# A nanobody on the surface of a RelE/ParE toxin

The surface we are looking at has two main parts: a strand near the start of the protein chain, and the face of a helix that lies beside it. It belongs to our target, a RelE/ParE family toxin from a type II toxin-antitoxin system of Streptomyces. Our binder, a nanobody, covers both.

Here is the target: MRRCRVVYDPVAEKAHDAMPPRIRRRFDEVLAGTLATDPYGHGSSPVGGERDRRDATVDDVIIRYYVSGSVSTVTVVRVIRAEL

And here is the starting nanobody: QVQLQESGGGLVQAGGSLRLSCAASGTISKRHVNGWYRQAPGKEREFVATITTDGTLKYADSVKGRFTISRDNAKNTVYLQMNSLKPEDTAVYYCAVHRLEYRRTLDVKIYWGQGTQVTVSS

Modelled complex:
């Protein structure tokens, strides 16, 4: 068994909380099945040359996050929904 | 306690098909997410496919259109149908269950199977 903790900073938390409940549940589950297992994989990209500062798309939602590998934590700092 | 057992691996020629199964035993909550991962020798484990509780499917780009994840909730079993297999699909395939726990944060607990070898010859 492995564990990953997902933490939201205040700005990202507001955007996450604003998702309709069904969309938020699906987003949480896709994030768990992809990035929680491998936060550097799944099509994520480093931002500004920083390995631990990542952008990724999770269930058509763009997130920016930090990885703390030593404590298995993903800290989400931006949540951007595609409106197209 | 959750225990997972993969089956259905084997040796197959390129272009062939295999169907993997993952049987789960023990107590599993209704709010679990299933997934398949694979690991080739000397490489890191990589995502293959996931299915959410509402049935939403996501695939790695390298397998889209060739692999299909599905689930039979009555049998507590998850499947991976692999078609048009290529030598680069050779790996140990692992199923996983992701249990989401909401506390002050979202905690994701990941339970792994033992793995099943898939070998695709050219």
């Amino acid at each position: 068994m492995r564990r990953c903790r997902v933490v939201y900073d205040p700005v990202a938390e507001k955007a996450h909380d604003a998702m309709p409940p069904r969309i938020r549940r699906r987003f949480d589950e896709v994030l768990a099945g992809t990035l929680a297992t491998d936060p550097y994989g799944h099509g994520s990209s480093p931002v500004g040359g920083e390995r631990d500062r990542r952008d990724a798309t999770v269930d058509d939602v763009i997130i920016r996050y930090y990885v703390s590998g030593s404590v298995s934590t993903v800290t989400v700092v931006r949540v951007i929904r595609a409106e197209l | 306690q959750v225990q997972l057992q993969e089956s259905g691996g084997g040796l197959v020629q390129a272009g062939g098909s295999l169907r993997l199964s993952c049987a789960a035993s023990g107590t599993i909550s209704k709010r679990h997410v299933n997934g398949w991962y694979r690991q080739a020798p000397g490489k890191e484990r990589e995502f293959v496919a996931t299915i959410t509780t509402d049935g939403t499917l996501k695939y790695a780009d390298s397998v889209k259109g060739r692999f299909t994840i599905s689930r039979d909730n009555a049998k507590n079993t998850v499947y991976l149908q692999m078609n048009s297999l290529k030598p680069e699909d050779t790996a140990v395939y692992y199923c996983a269950v992701h249990r989401l726990e909401y506390r002050r944060t979202l905690d994701v607990k990941i339970y792994w199977g033992q793995g099943t070898q898939v070998t695709v010859s050219s």

Residues are numbered sequentially along each chain, not by an antibody scheme. Every structure and outcome here is a computed prediction, untested by experiment. Each design is made from the best one so far, which I call the template, and is compared with it.

## CDR3 along the target's strand

We begin with L106H, in CDR3, which is predicted to bind far more weakly than the starting nanobody. In the template, L106 pairs its backbone with that of target V6 and rests against target V6 and D28. With histidine, the nanobody cannot be placed reliably, so we have no new contacts to read. A polar ring may be a poor partner for the target's nonpolar valine.

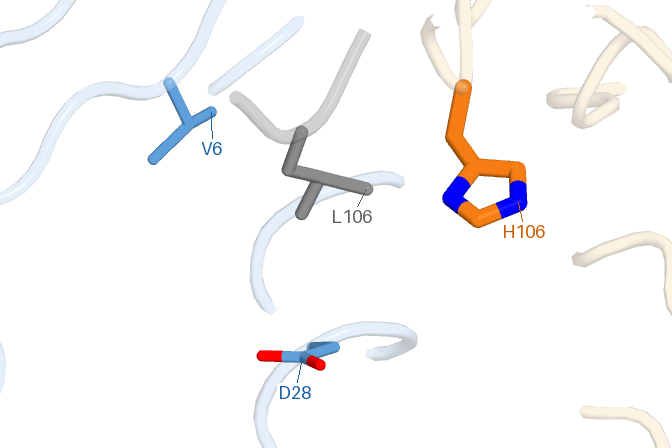
L106H overlaid on the template's pose, with the old side chain in gray, the new one in orange, and target V6 and D28 in blue. Here and below, any dashes link polar atoms that lie close in one sampled model; the text follows the consensus of the predictions, so the two can differ.

Now take L106G, at the same position. Predicted affinity decreases sharply, again without a dependable model of the complex. Glycine can still form backbone hydrogen bonds, but it has no side chain to set against target V6, and it makes a loop more flexible. Together, the two edits suggest that leucine's nonpolar bulk matters here, and it stays.

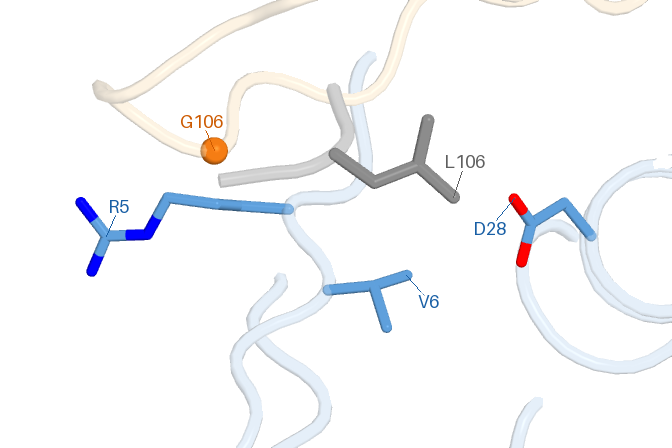
L106G overlaid on the template's pose, beside target R5, V6 and D28.

Two residues along, V108I is predicted to boost binding. The valine pairs its backbone with target C4 and touches A32 and A36 on the target's helix. Isoleucine keeps all of that and also packs against C4, so its extra carbon plausibly fills the space between strand and helix better. Elsewhere, binder T50 meets target G33, binder D54 is no longer close to the like charge of target E29, and binder H98 loses its hydrogen bond to target T37. This design becomes the template.

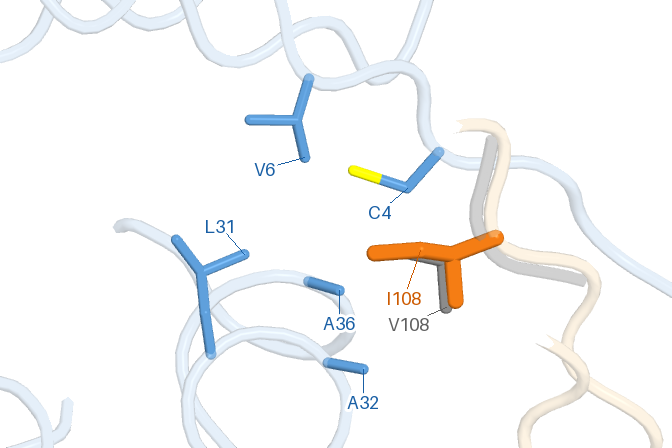
V108I among target C4, V6, L31, A32 and A36.

## The face of the helix

H98K, near the start of CDR3, is computed to be strongly unfavorable. The histidine lies against target A32 and G33 and hydrogen bonds to the backbone of A32. The lysine design gives no trustworthy pose. My inference is that a compact ring suits these small residues, which offer no opposite charge to a long, positive side chain. We keep the histidine.

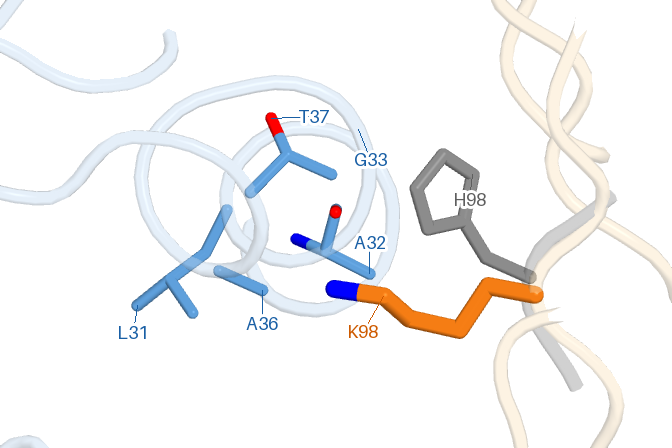
H98K overlaid on the template's pose, with target L31, A32, G33, A36 and T37.

With the pair T50V/L100N, predicted affinity decreases greatly. In the template, T50 of CDR2 touches target G33, and L100 of CDR3 covers target D28, E29 and A32. One edit removes a hydroxyl, and the other puts a polar amide where a hydrophobic side chain lies on the helix. The binder's placement becomes uncertain and either edit could be responsible, so neither goes forward.

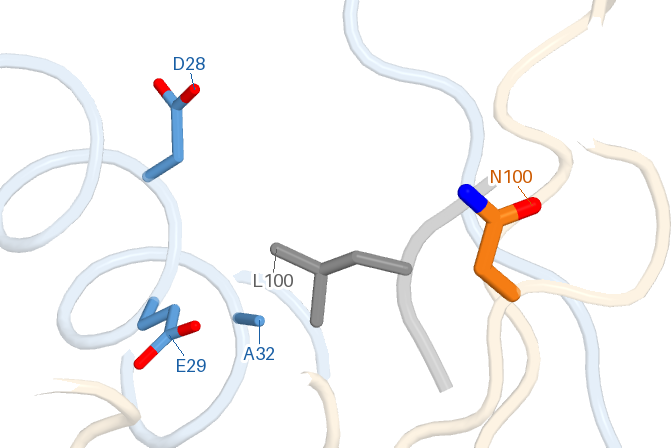
L100N overlaid on the template's pose, near target D28, E29 and A32.

## Charged and polar sites on strand and helix

K109D reverses a charge in CDR3, and the design is predicted to bind more tightly. The lysine touches target M1, while aspartate keeps that contact and adds a salt bridge to target R3. This end of the target carries R2, R3 and R5, so an acid is probably the better match.

Other contacts shift too. Binder R31 gains a salt bridge to target E29, and binder H98 recovers its hydrogen bond to target T37. Binder T50 leaves target G33, and binder R103 comes near the like charge of target R3. Our template now carries V108I/K109D.

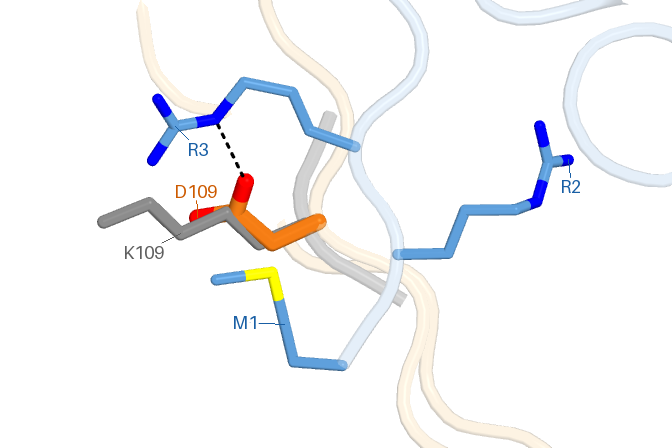
K109D beside target M1, R2 and R3.

In CDR1, R31H leaves predicted affinity about the same. The arginine forms that salt bridge with target E29, whereas histidine only grazes the glutamate, and the hydrogen bond from binder H98 to target T37 also goes. Salt bridges can be worth little when water competes for both charges, which may be the case here. The template keeps R31.

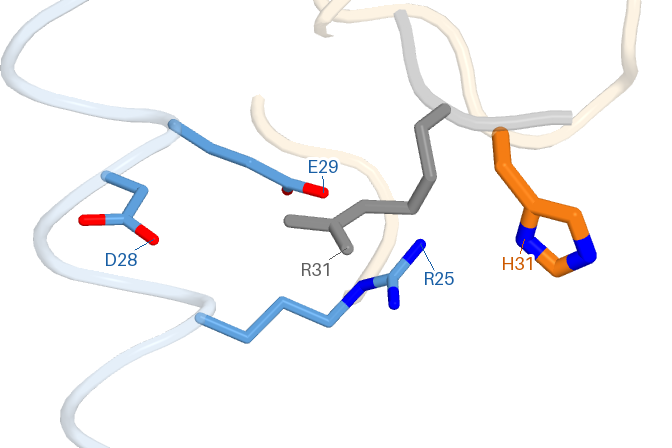
R31H with target R25, D28 and E29.

Next comes T53S/T105V, which is computed to be favorable. In CDR2, serine keeps both the backbone and side-chain hydrogen bonds to target E29 but gives up threonine's packing against it. Its neighbor, binder D54, is again close to that glutamate. In CDR3, valine lies against target R5 and V7, just as threonine does.

Trading a hydroxyl for a methyl may suit the target's V7, but the contacts show no clear gain, and we cannot divide the credit. Both edits join the template.

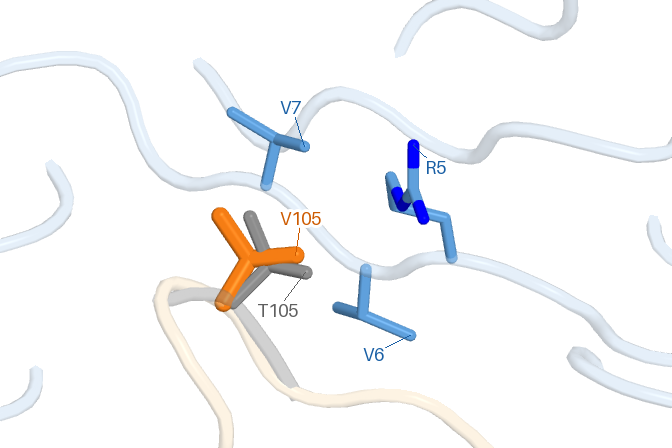
T105V against target R5, V6 and V7.

T52L/R103D is predicted to diminish binding. In CDR2, T52 touches only target E29, while leucine also reaches target R26 and V30. In CDR3, aspartate removes the positive charge near target R3 but finds no lasting partner.

That sounds harmless, but look at the rest of the interface. Binder Y37 loses its hydrogen bond to target T37, and binder F47 leaves target H42. Like charges approach each other, binder E44 near target D38 and binder K58 near target R26. These costs may outweigh a new contact from binder Y102 to target H16 and the separation of binder D54 from target E29. The pair is dropped.

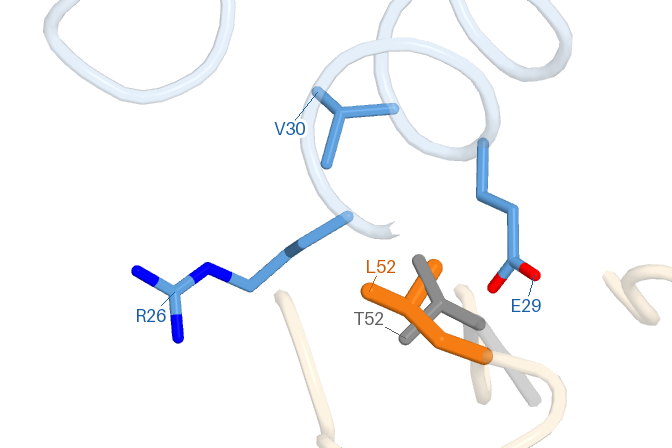
T52L with target R26, E29 and V30.

## The base of CDR3 and the target's N-terminus

The design I110L/Y111D is predicted to bind much more weakly. Binder I110 pairs its backbone with target R2 and leans on target T37. Leucine keeps the pairing but leans on R2 instead, while aspartate at 111 touches target M1 as the tyrosine does. Binder Y37 loses its hydrogen bond to target T37, binder I108 trades target A36 for C4, and binder R103 moves away from target R3. The hold on the end of the helix seems to loosen, though this design alone cannot say which edit does it. We keep the template.

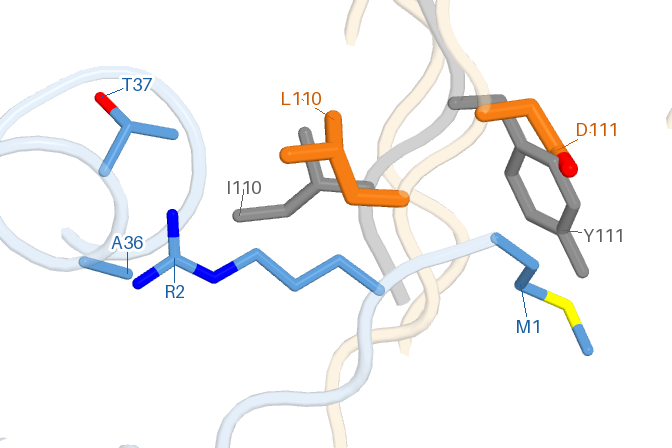
I110L/Y111D with target M1, R2, A36 and T37.

For R103I/I110V, the computed result is highly unfavorable. Isoleucine at 103 removes a positive charge near target R3, and valine at 110 shortens the side chain that reaches target T37. No reliable complex emerges. Lost reach at 110 is a possible cause, but the edits are not separated, and both are left behind.

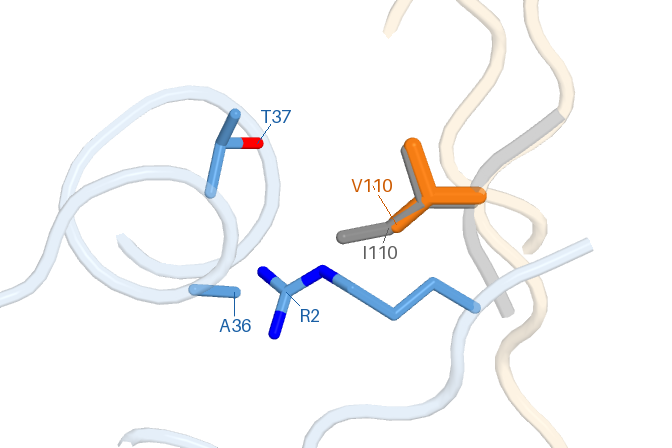
I110V overlaid on the template's pose, near target R2, A36 and T37.

## CDR1 and CDR2 around target E29

H32L, in CDR1, is predicted to diminish binding severely. Neither histidine nor leucine makes a persistent contact with the target, yet neighboring binder R31 loses its packing against target R25 and its salt bridge to target E29. Remember that R31H gives up that bridge at no predicted cost, so the bridge alone is a poor explanation. Histidine may instead support the loop's shape, and it stays.

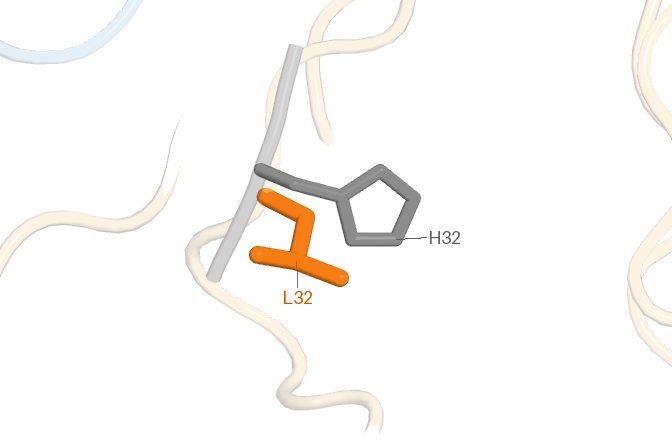
H32L, with no target residue close enough to be drawn.

With S53L, predicted affinity decreases steeply. Serine hydrogen bonds to target E29 through both backbone and side chain, and leucine keeps only the backbone bond. Threonine and serine both offer this carboxylate a hydroxyl, so the likely problem is replacing that donor with nonpolar bulk. Serine remains in the template.

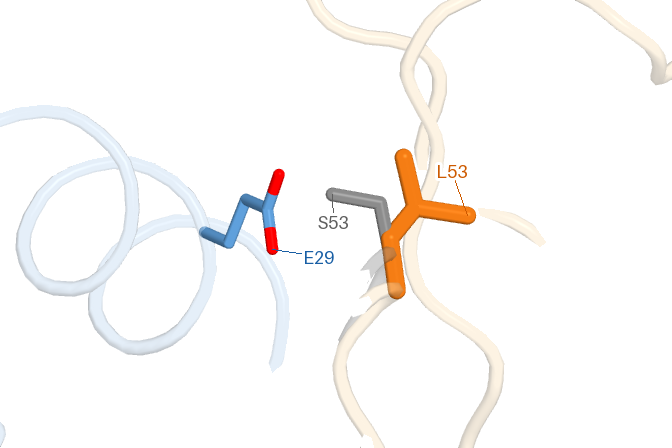
S53L beside target E29.

## CDR3 opposite the target's arginines

D107Y is computed to be unfavorable. The binder's aspartate rests against target R3 and forms a salt bridge with target R5. Tyrosine touches both arginines but has no charge to offer them. Binder E101 gains a salt bridge to target R3 and binder K58 meets target D59, apparently without making up the loss. We keep the aspartate.

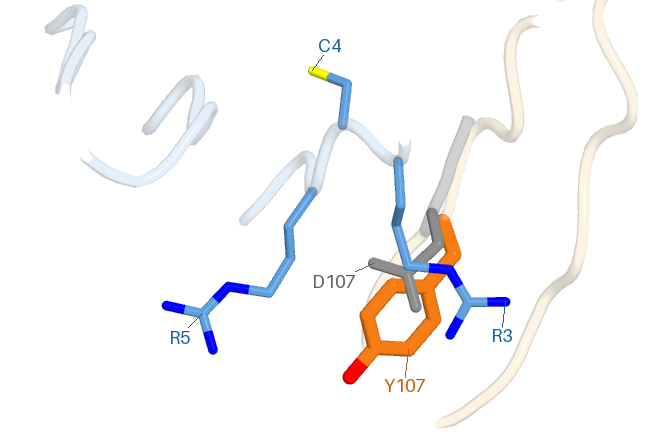
D107Y with target R3, C4 and R5.

I110L on its own is predicted to bind far more weakly. Leucine preserves the backbone pairing with target R2, and this time it touches both target R2 and T37. But again binder Y37 loses its hydrogen bond to target T37, and binder I108 comes off target A36. So this edit is enough for a large predicted loss without Y111D. Leucine and isoleucine are the same size, which points to branching: isoleucine's shape may help seat its neighbors on the helix. I110 stays.

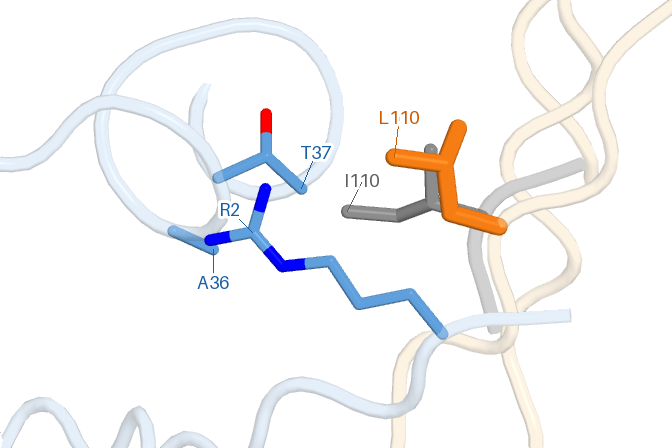
I110L with target R2, A36 and T37.

D109S brings a large decrease in predicted affinity. Serine still touches target M1, but the salt bridge to target R3 is gone. Binder D107 also loses contact with that arginine, while binder I108 gains packing against target C4. Aspartate is now favored over both a positive and a neutral residue, which suggests that the negative charge itself matters. The template is unchanged.

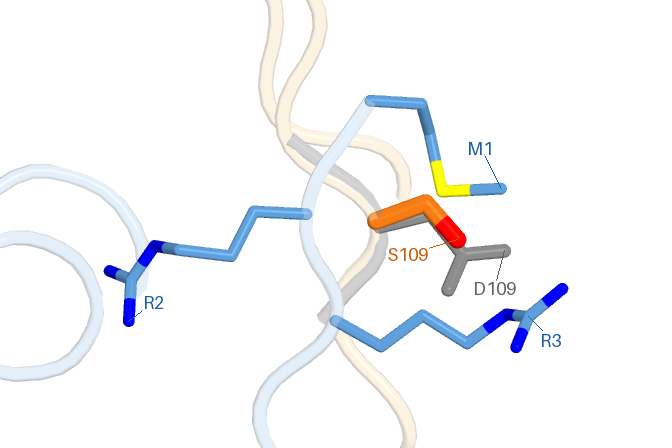
D109S beside target M1, R2 and R3.

## The interface as a whole

The best design carries T53S/T105V/V108I/K109D, and it is predicted to bind far more tightly than the starting nanobody, with a confidently modelled interface.

Here is its sequence: QVQLQESGGGLVQAGGSLRLSCAASGTISKRHVNGWYRQAPGKEREFVATITSDGTLKYADSVKGRFTISRDNAKNTVYLQMNSLKPEDTAVYYCAVHRLEYRRVLDIDIYWGQGTQVTVSS

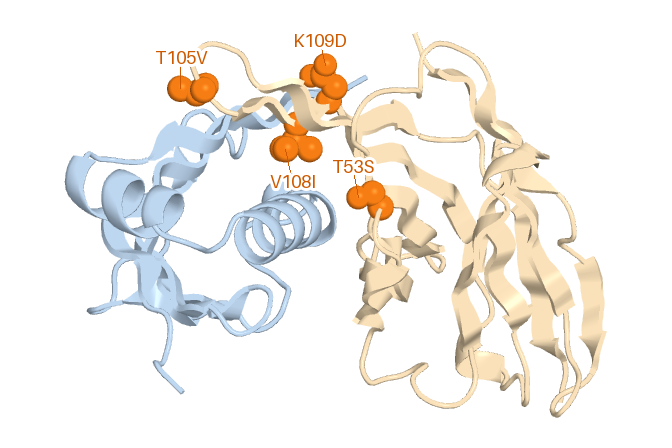
The whole final complex, with the target in pale blue, the binder in pale orange, and the side chains of T53S/T105V/V108I/K109D as orange spheres.

So what does this target want from a binder? The predictions favor a CDR3 that runs along the target's strand, with binder positions 106, 108 and 110 pairing their backbones with target V6, C4 and R2. Their side chains also reach the helix, and the preferred ones are hydrophobic with particular shapes: leucine at 106, and isoleucine at 108 and 110. Between them, the predictions favor aspartates at 107 and 109, facing target R5 and R3.

On the helix, they favor a small hydroxyl side chain at binder 53 for target E29, histidine at binder 98 over target A32 and G33, and an intact hydrogen bond from binder Y37 to target T37. Binder L100 and V105 supply nonpolar packing, though the evidence for each comes only from paired edits.

The predictions argue against histidine or glycine at binder 106, leucine at 110, lysine at 98, nonpolar bulk at 53, and removing either aspartate's charge. They also counsel care with residues like binder H32, where an edit can greatly diminish predicted binding from a position that has no steady contact with the target.